Scientist: This site on a DUF4376 domain-containing protein from Sporomusa mixes aromatic side chains with polar groups across strands, loops and a helix. How can a 93-residue helical minibinder cover the greasy parts while satisfying the polar ones?

The target sequence is MVKYLAHYNADTGTIQGFYSSGLHRDIPSPTLEITAEQHADYFARGQNHRVIDGVWTYVEPEGPTLDERKNNLRAAINVERDRREQGGFVYAGKQFDSDATSVIRINAAVNTAVSAILAETEFAVNWTAADNTTVPLDAQGLLGLSAALAQHSNTQHVRARDLKEQLEEAETAEELVEVETLLEEWKAEA

The starting binder is SSSEEEEEEIEELIELIRFGILDVEFQLRKGRASSLARIEETLEAIRDLLRQLRESGGDEEEYRELLREYRRLRRRYEVLRARIRRRRRRRRQ

Backbone model:
């Protein structure tokens, strides 16, 4: 009768190869006799079986390590920070854009407003809000817009830093779930 | 009956060929120089079993399928062997 054999590492139980008396002459030790169905199942289930105490055993593949989960979560926190930073802000009861182009335009306008103040000349601009309405701003109004943008950006960076500090201190899966929960709550905020 | 015994022997032969095919695929994915002798041994055994299967009068389509798999694995083995021999020659020079 032809036998199917799994050769395994005696210390770890990991499968090193498969042999059969119908195919191979020299069969290394140790081995465990298996069925053709067990052999096929090994490949069908991701090659995760081990021999443990002489028993053909399926071992669930490990999920990401704690460190891998931390790395993924750190990146997700940064993505949410950037999304919120670039997602607009409120000034004087109106929503304004804070994408990279809008930030450049605000900074350029600040330079002009400061020059006008120093030269004691008039400055006025009609700034387009996120709803496409215009908001008339003098030099002080534009400086206020710029200050609100800076506060908005700082808020997002402080929130992300606080989450990342808690993340770096996490030593257990339960502590990581707490950080994941806080991130999901942040994502759900208006 | 002898007809049932012949069918059982054909089925066992097919099972053993498929076992060998999976073993060769496993070893080829590792691609190690230490696996070459094992792969060759298994391929030669599969060839002999395929000859026996053809002579047994089993299902012709199943025989052709297994032969195609064997030929595919043989080609992969020859590529691997050639690659390993080139690496060894470079080290010796």
């Amino acid at each position: 009768m032809v036998k199917y054999l799994a050769h395994y590492n005696a210390d770890t139980g990991t499968i090193q190869g498969f042999y059969s008396s119908g195919l191979h002459r020299d069969i290394p030790s140790p081995t465990l006799e298996i069925t053709a169905e067990q052999h096929a199942d090994y490949f069908a289930r991701g090659q995760n079986h081990r021999v443990i105490d002489g028993v053909w055993t399926y071992v669930e593949p490990e999920g990401p390590t704690l460190d891998e989960r931390k790395n993924n979560l750190r990146a997700a926190i940064n993505v949410e920070r950037d999304r919120r930073e670039q997602g607009g802000f409120v000034y004087a009861g109106k929503q304004f854009d804070s994408d990279a182009t809008s930030v450049i335009r605000i900074n350029a306008a600040v330079n002009t407003a400061v020059s006008a103040i120093l030269a004691e000349t008039e400055f006025a601009v009609n700034w387009t809000a996120a709803d496409n309405t215009t908001v008339p701003l003098d030099a002080q109004g534009l400086l206020g817009l710029s200050a609100a943008l800076a506060q908005h950006s700082n808020t997002q960076h402080v929130r992300a830093r606080d989450l990342k500090e808690q993340l770096e201190e996490a030593e257990t899966a339960e502590e990581l779930v707490e950080v994941e929960t806080l991130l999901e709550e942040w994502k759900a905020e208006a | 009956s002898s007809s049932e015994e012949e069918e059982e022997e054909i089925e066992e032969l097919i099972e053993l060929i498929r076992f060998g095919i999976l073993d060769v695929e496993f070893q080829l994915r590792k691609g190690r120089a230490s696996s070459l002798a094992r792969i060759e041994e298994t391929l030669e055994a599969i060839r002999d079993l395929l000859r026996q299967l053809r002579e047994s009068g089993g299902d012709e389509e199943e025989y052709r399928e297994l032969l195609r798999e064997y030929r595919r694995l043989r080609r992969r083995y020859e590529v691997l062997r050639a690659r390993i021999r080139r690496r060894r020659r470079r080290r010796r020079q």

Colleague: The starting binder has no reliably modelled placement on the target. All structures and binding effects here are computed estimates that only experiments could confirm.

Scientist: Tell me if R29F, in the binder's first helix, compromises binding.

Colleague: No, predicted binding is about the same. Neither arginine nor phenylalanine yields a dependable pose, so there are no contacts to compare. The parent sequence, meaning the best so far, keeps R29.

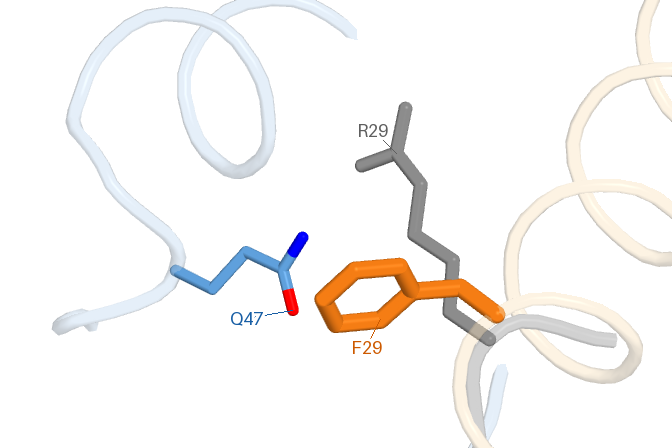
R29F near target Q47, with the old side chain gray, the new one orange and target residues blue. Throughout, dashed lines are the polar contacts of just the one model drawn; the description keeps to bonds found in a majority of the models.

Scientist: Does the A45G variant bind more tightly or more loosely than the parent sequence?

Colleague: More tightly, by prediction, and the edit is kept. A pose now emerges, with G45 in the second helix just grazing target L23. Removing the methyl group may let that leucine come closer.

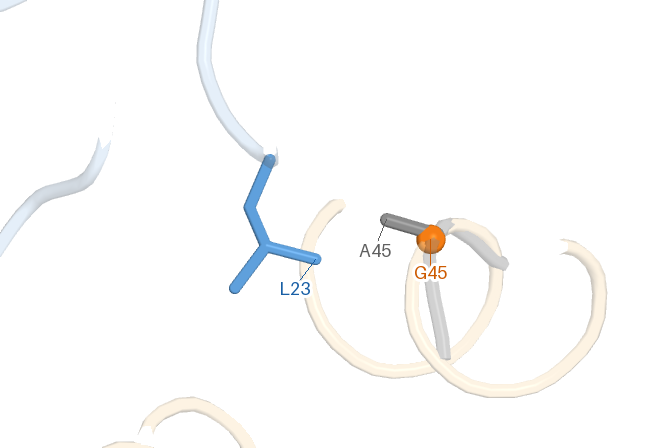
A45G beside target L23.

Scientist: Does L49F improve binding?

Colleague: No, it makes predicted binding worse. Binder L49, a turn along from G45, rests against target L23, and with phenylalanine the pose becomes uncertain again. The rigid ring may be too bulky there, so leucine stays.

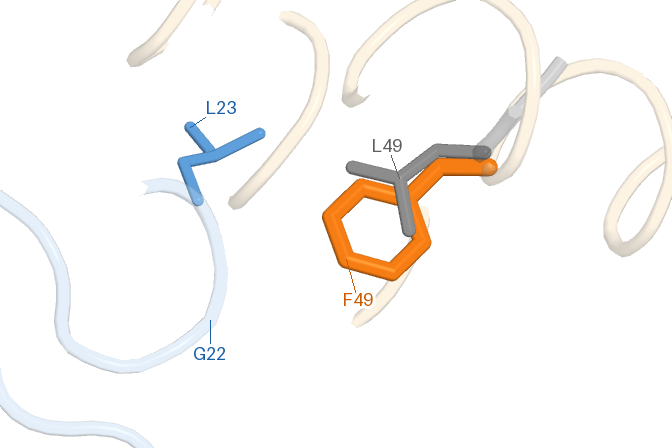
L49F with target G22 and L23.

Scientist: Would G20N+R38Y be a stronger or a weaker candidate?

Colleague: Stronger, the predictions suggest, and both edits carry forward. In the first helix, G20 only brushes target L23, whereas N20 hydrogen-bonds to target S20. In the second, Y38 preserves the arginine's hydrogen bond to the target F18 backbone and its packing on Y19 and H24, but drops its bond to Y19. Binder D23 also gains a bond to target H39, while binder L16 and F19 lose some packing. Neither edit can take the credit alone.

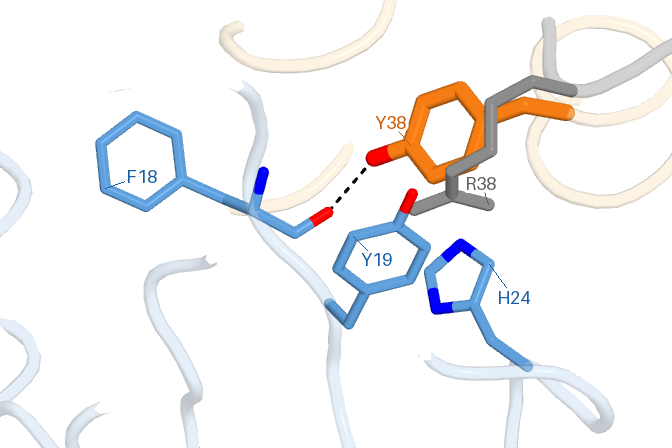
R38Y with target F18, Y19 and H24.

Scientist: Would I14V outcompete the parent sequence?

Colleague: Plausibly not; they look evenly matched in the model. Neither side chain at this first-helix position makes lasting contact with the target, which may be why a methyl group matters little. I14 stays.

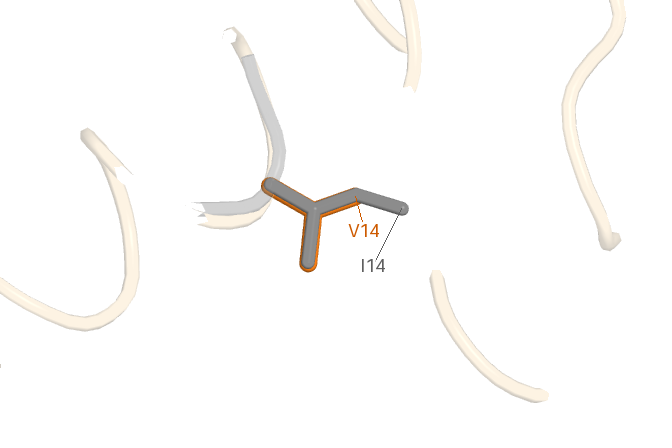
I14V, with no target residue close enough to draw.

Scientist: Is L16E worse at binding than the parent sequence?

Colleague: No, it's predicted to be better, and it is adopted. The leucine, in the first helix, packs against target V2 and Y4. Glutamate keeps both contacts, adds packing and a hydrogen bond with target S20, and bonds to Y4 through backbone. This spot seems to suit a carbon stem with a polar tip.

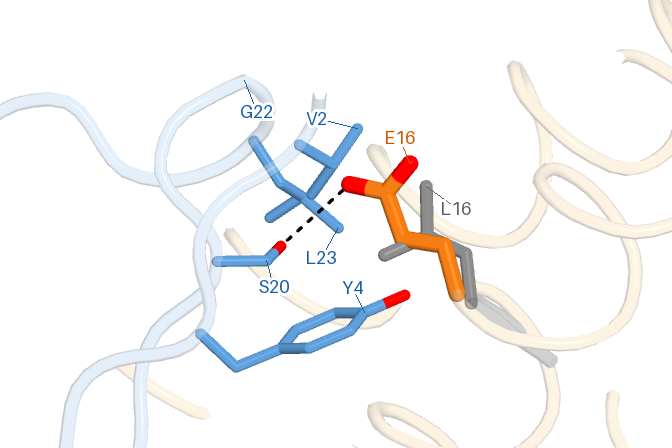
L16E with target V2, Y4, S20, G22 and L23.

Scientist: Tell me if N20H compromises binding.

Colleague: Yes, modelled binding suffers, so N20 remains. Like asparagine, histidine bonds to target S20 and lies against L23, and it even adds packing on S20. But binder E15, E16 and F19 lose packing on target Y4, S20 and Y19, respectively. The larger ring may keep its own contacts at its neighbours' expense.

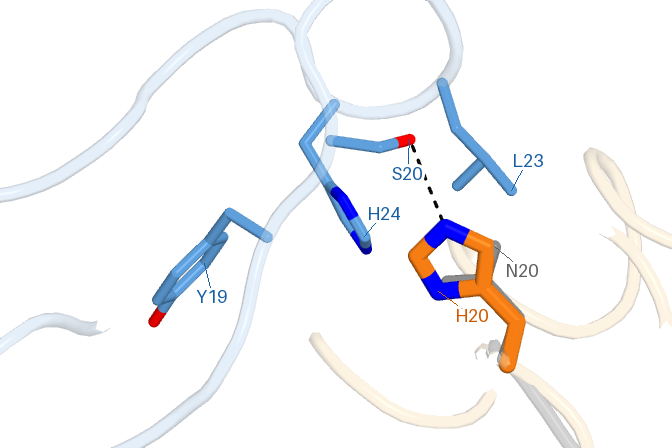
N20H with target Y19, S20, L23 and H24.

Scientist: Does Y38H bind more tightly or more loosely than the parent sequence?

Colleague: More loosely, as computed, so tyrosine stays. Histidine still sits against target Y19 and H24 but loses the bond to the F18 backbone, probably because it is too short. Binder D23 trades its hold on target H39 for that backbone, and binder F26 gains packing on F18, apparently without making up the loss.

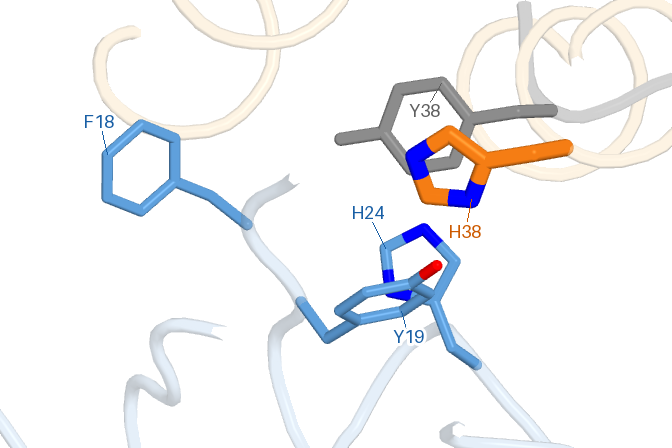
Y38H with target F18, Y19 and H24.

Scientist: Does E15D improve binding?

Colleague: No, it's predicted to be roughly neutral. E15, in the first helix, hydrogen-bonds to target Y4 and packs on Y4 and A36, while the shorter aspartate hardly reaches Y4. Binder E41 also loses a bond to the target R25 backbone. New bonds from binder E16 to the backbone of target G22 and L23 may compensate. The parent sequence keeps E15.

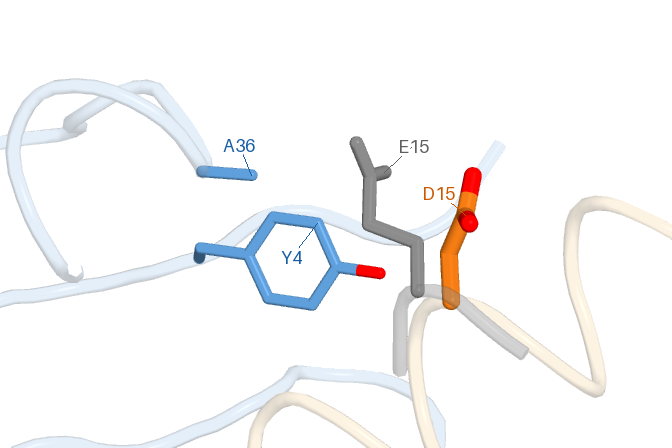
E15D with target Y4 and A36.

Scientist: Would E41Q be a stronger or a weaker candidate?

Colleague: Stronger, going by the prediction, and it joins the parent sequence. The glutamate, in the second helix, packs on target H24 and bonds to the R25 backbone; glutamine only skims L23, H24 and R25. Binder E16 gains bonds to the target G22 and L23 backbone, while binder F26 leaves target Q47. E16 gains those same bonds with E15D to no net benefit, so the contacts don't fully explain this. A neutral amide may be easier to place against the loop than a charge.

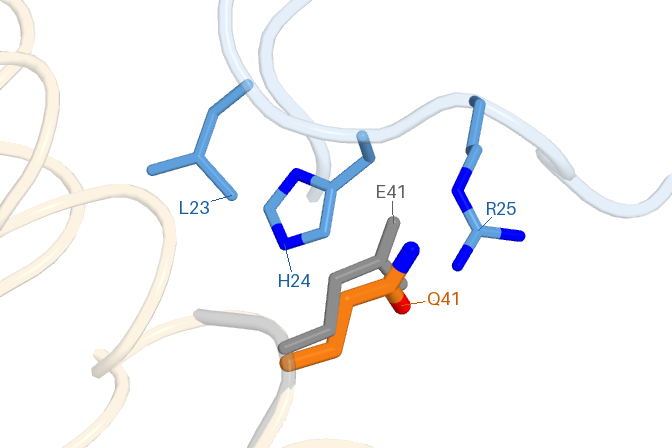
E41Q with target L23, H24 and R25.

Scientist: Would T42I outcompete the parent sequence?

Colleague: No, it is predicted to lose by a wide margin, and T42 stays. This second-helix threonine packs on target L23 and hydrogen-bonds to H24. Isoleucine has no hydroxyl and makes only glancing contact with H24. Binder E16 also loses contacts with target G22 and L23, and binder D23 its bond to H39. A small polar side chain here seems to help seat both helices.

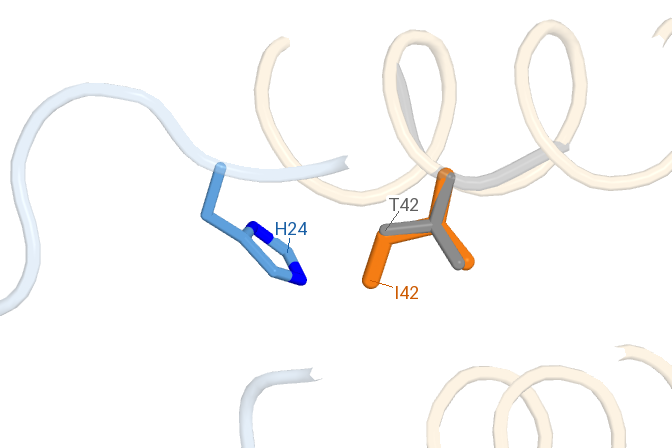
T42I with target H24, the old binder laid onto the new pose.

Scientist: Is Y38W worse at binding than the parent sequence?

Colleague: Yes, worse in the model, and it is dropped. Tryptophan keeps the packing on target Y19 and H24, but hydrogen-bonds to H24 in place of the F18 backbone. Both histidine and tryptophan give up that backbone bond, which suggests that the placement of tyrosine's hydroxyl matters beyond simply having a ring.

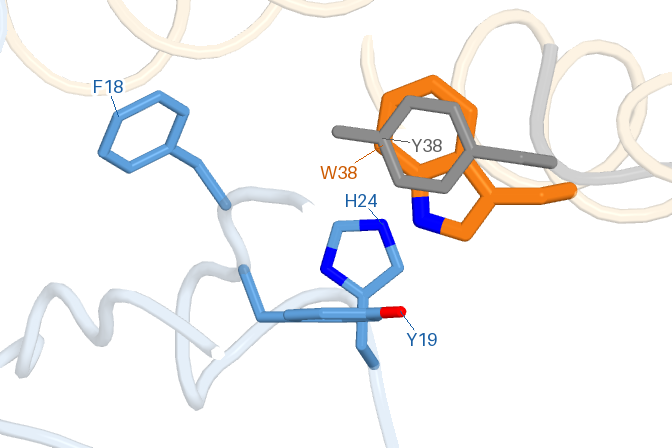
Y38W with target F18, Y19 and H24.

Scientist: Tell me if E15F compromises binding.

Colleague: Yes, predicted binding falls sharply, so E15 stays. Phenylalanine gives up the bond to target Y4 and the packing on A36, scarcely meeting Y4 at all. Binder E16 loses its bonds to target Y4 and G22, although binder Q27 and Y38 gain contacts with target Q16 and F18. Aspartate is tolerated without the Y4 bond, so the trouble is more likely the ring's bulk or the missing charge.

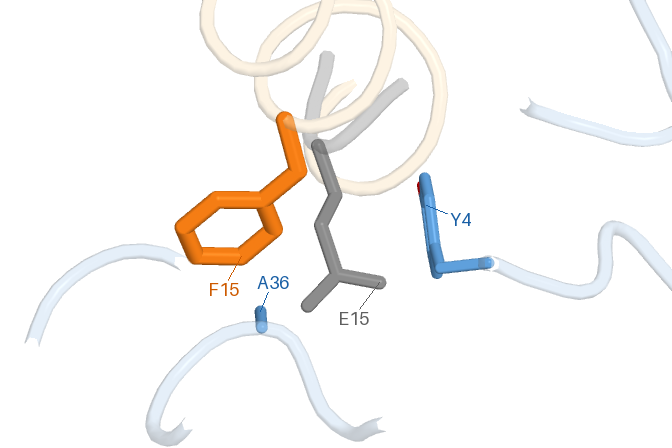
E15F with target Y4 and A36.

Scientist: Does D23S bind more tightly or more loosely than the parent sequence?

Colleague: More tightly, the model suggests, and it is kept. The aspartate, in the first helix, packs on target F18 and H39 and hydrogen-bonds to H39; serine retains just the bond. Binder F26 gains packing on target G17, F18 and Y42, while binder E16 loses contacts with Y4 and S20. A smaller, uncharged side chain may let F26 settle into the aromatic patch.

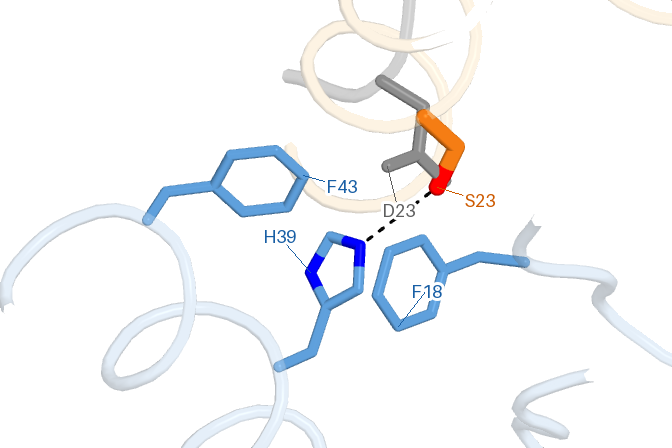
D23S with target F18, H39 and F43.

Scientist: Does F26M+R85L improve binding?

Colleague: No, the pair is computed to be about neutral, and neither edit is kept. Methionine retains phenylalanine's packing on target F18, Y42 and F43 but misses G17 and Q47. Position 85, in the third helix, has no persistent target contact either way. Binder Q41 shifts from target L23 toward H24, and binder L49 loses its packing on L23. A flexible hydrophobic side chain may suffice at 26, though this round doesn't isolate it.

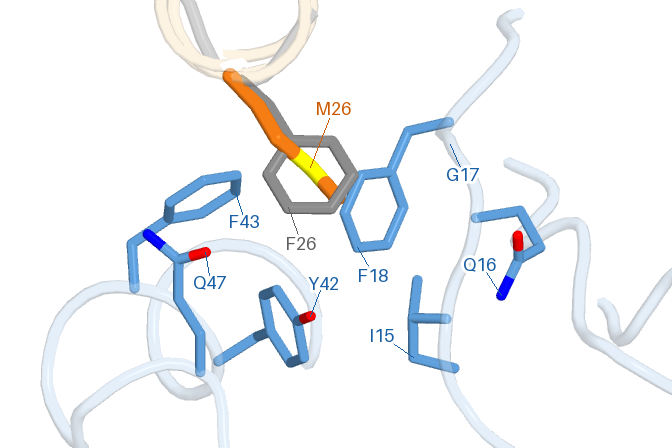
F26M with target I15, Q16, G17, F18, Y42, F43 and Q47.

Scientist: Would L22A be a stronger or a weaker candidate?

Colleague: Neither; it is predicted to be equivalent, and L22 stays. This first-helix leucine lies against target H39 and F43, while alanine reaches only F43. Binder T42 gains packing on target H24. Either that offsets the loss or the leucine's extra bulk adds little.

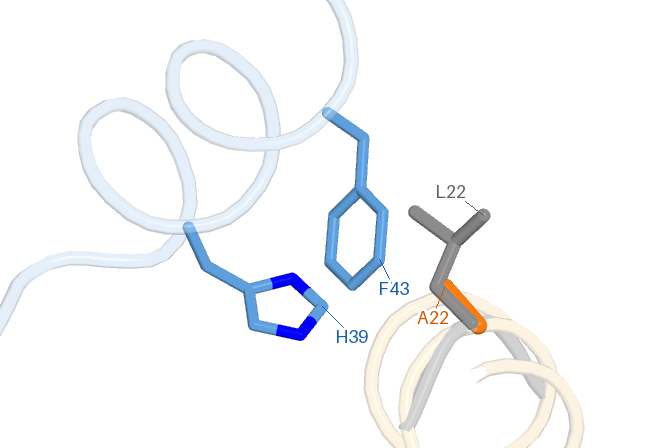
L22A with target H39 and F43.

Scientist: Would R88A outcompete the parent sequence?

Colleague: Plausibly not; the predictions put them level. Neither residue at this third-helix position engages the target consistently, so removing the charge seems to matter little. R88 stays.

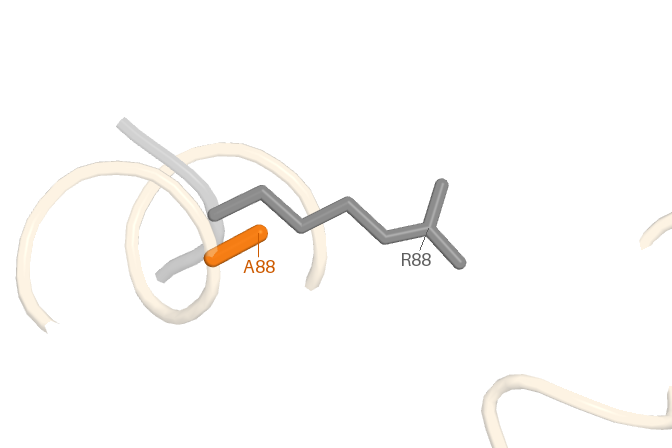
R88A, with no target residue close enough to draw.

Scientist: Which design comes out best overall?

Colleague: The one carrying L16E+G20N+D23S+R38Y+E41Q+A45G. It is predicted to bind far better than the start, with a confidently modelled interface.

Its sequence is SSSEEEEEEIEELIEEIRFNILSVEFQLRKGRASSLAYIEQTLEGIRDLLRQLRESGGDEEEYRELLREYRRLRRRYEVLRARIRRRRRRRRQ

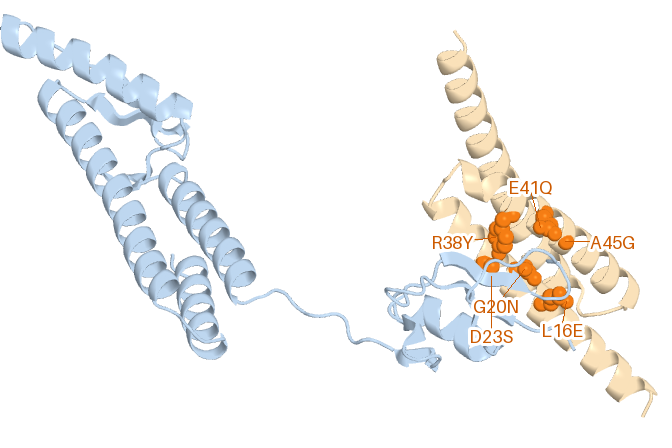
The final complex, with the target pale blue, the binder pale orange and side chains that differ from the start as orange spheres.

Scientist: What does this target want from a binder?

Colleague: The predictions favor hydrophobic packing bordered by well-placed hydrogen bonds. On the binder's first helix, F19, L22 and F26 cover the aromatic surface around target F18, H39 and F43, though 22 tolerates alanine. Compact polar side chains suit 20 and 23, bonding to target S20 and H39, and Q27 and K30 reach the target Q16 backbone. Position 15 favors an acid near target Y4, and 16 favors glutamate over leucine, although it ends up packing only on target V2.

On the second helix, they favor tyrosine at 38 to reach the target F18 backbone and threonine at 42 to bond with H24. Around target L23, they favor glutamine at 41, which finally bonds to its backbone, glycine at 45 and leucine at 49. What to avoid, by these predictions, is phenylalanine at 15 or 49, histidine at 20, histidine or tryptophan at 38, and above all, alongside E15F, the loss of threonine to isoleucine at 42.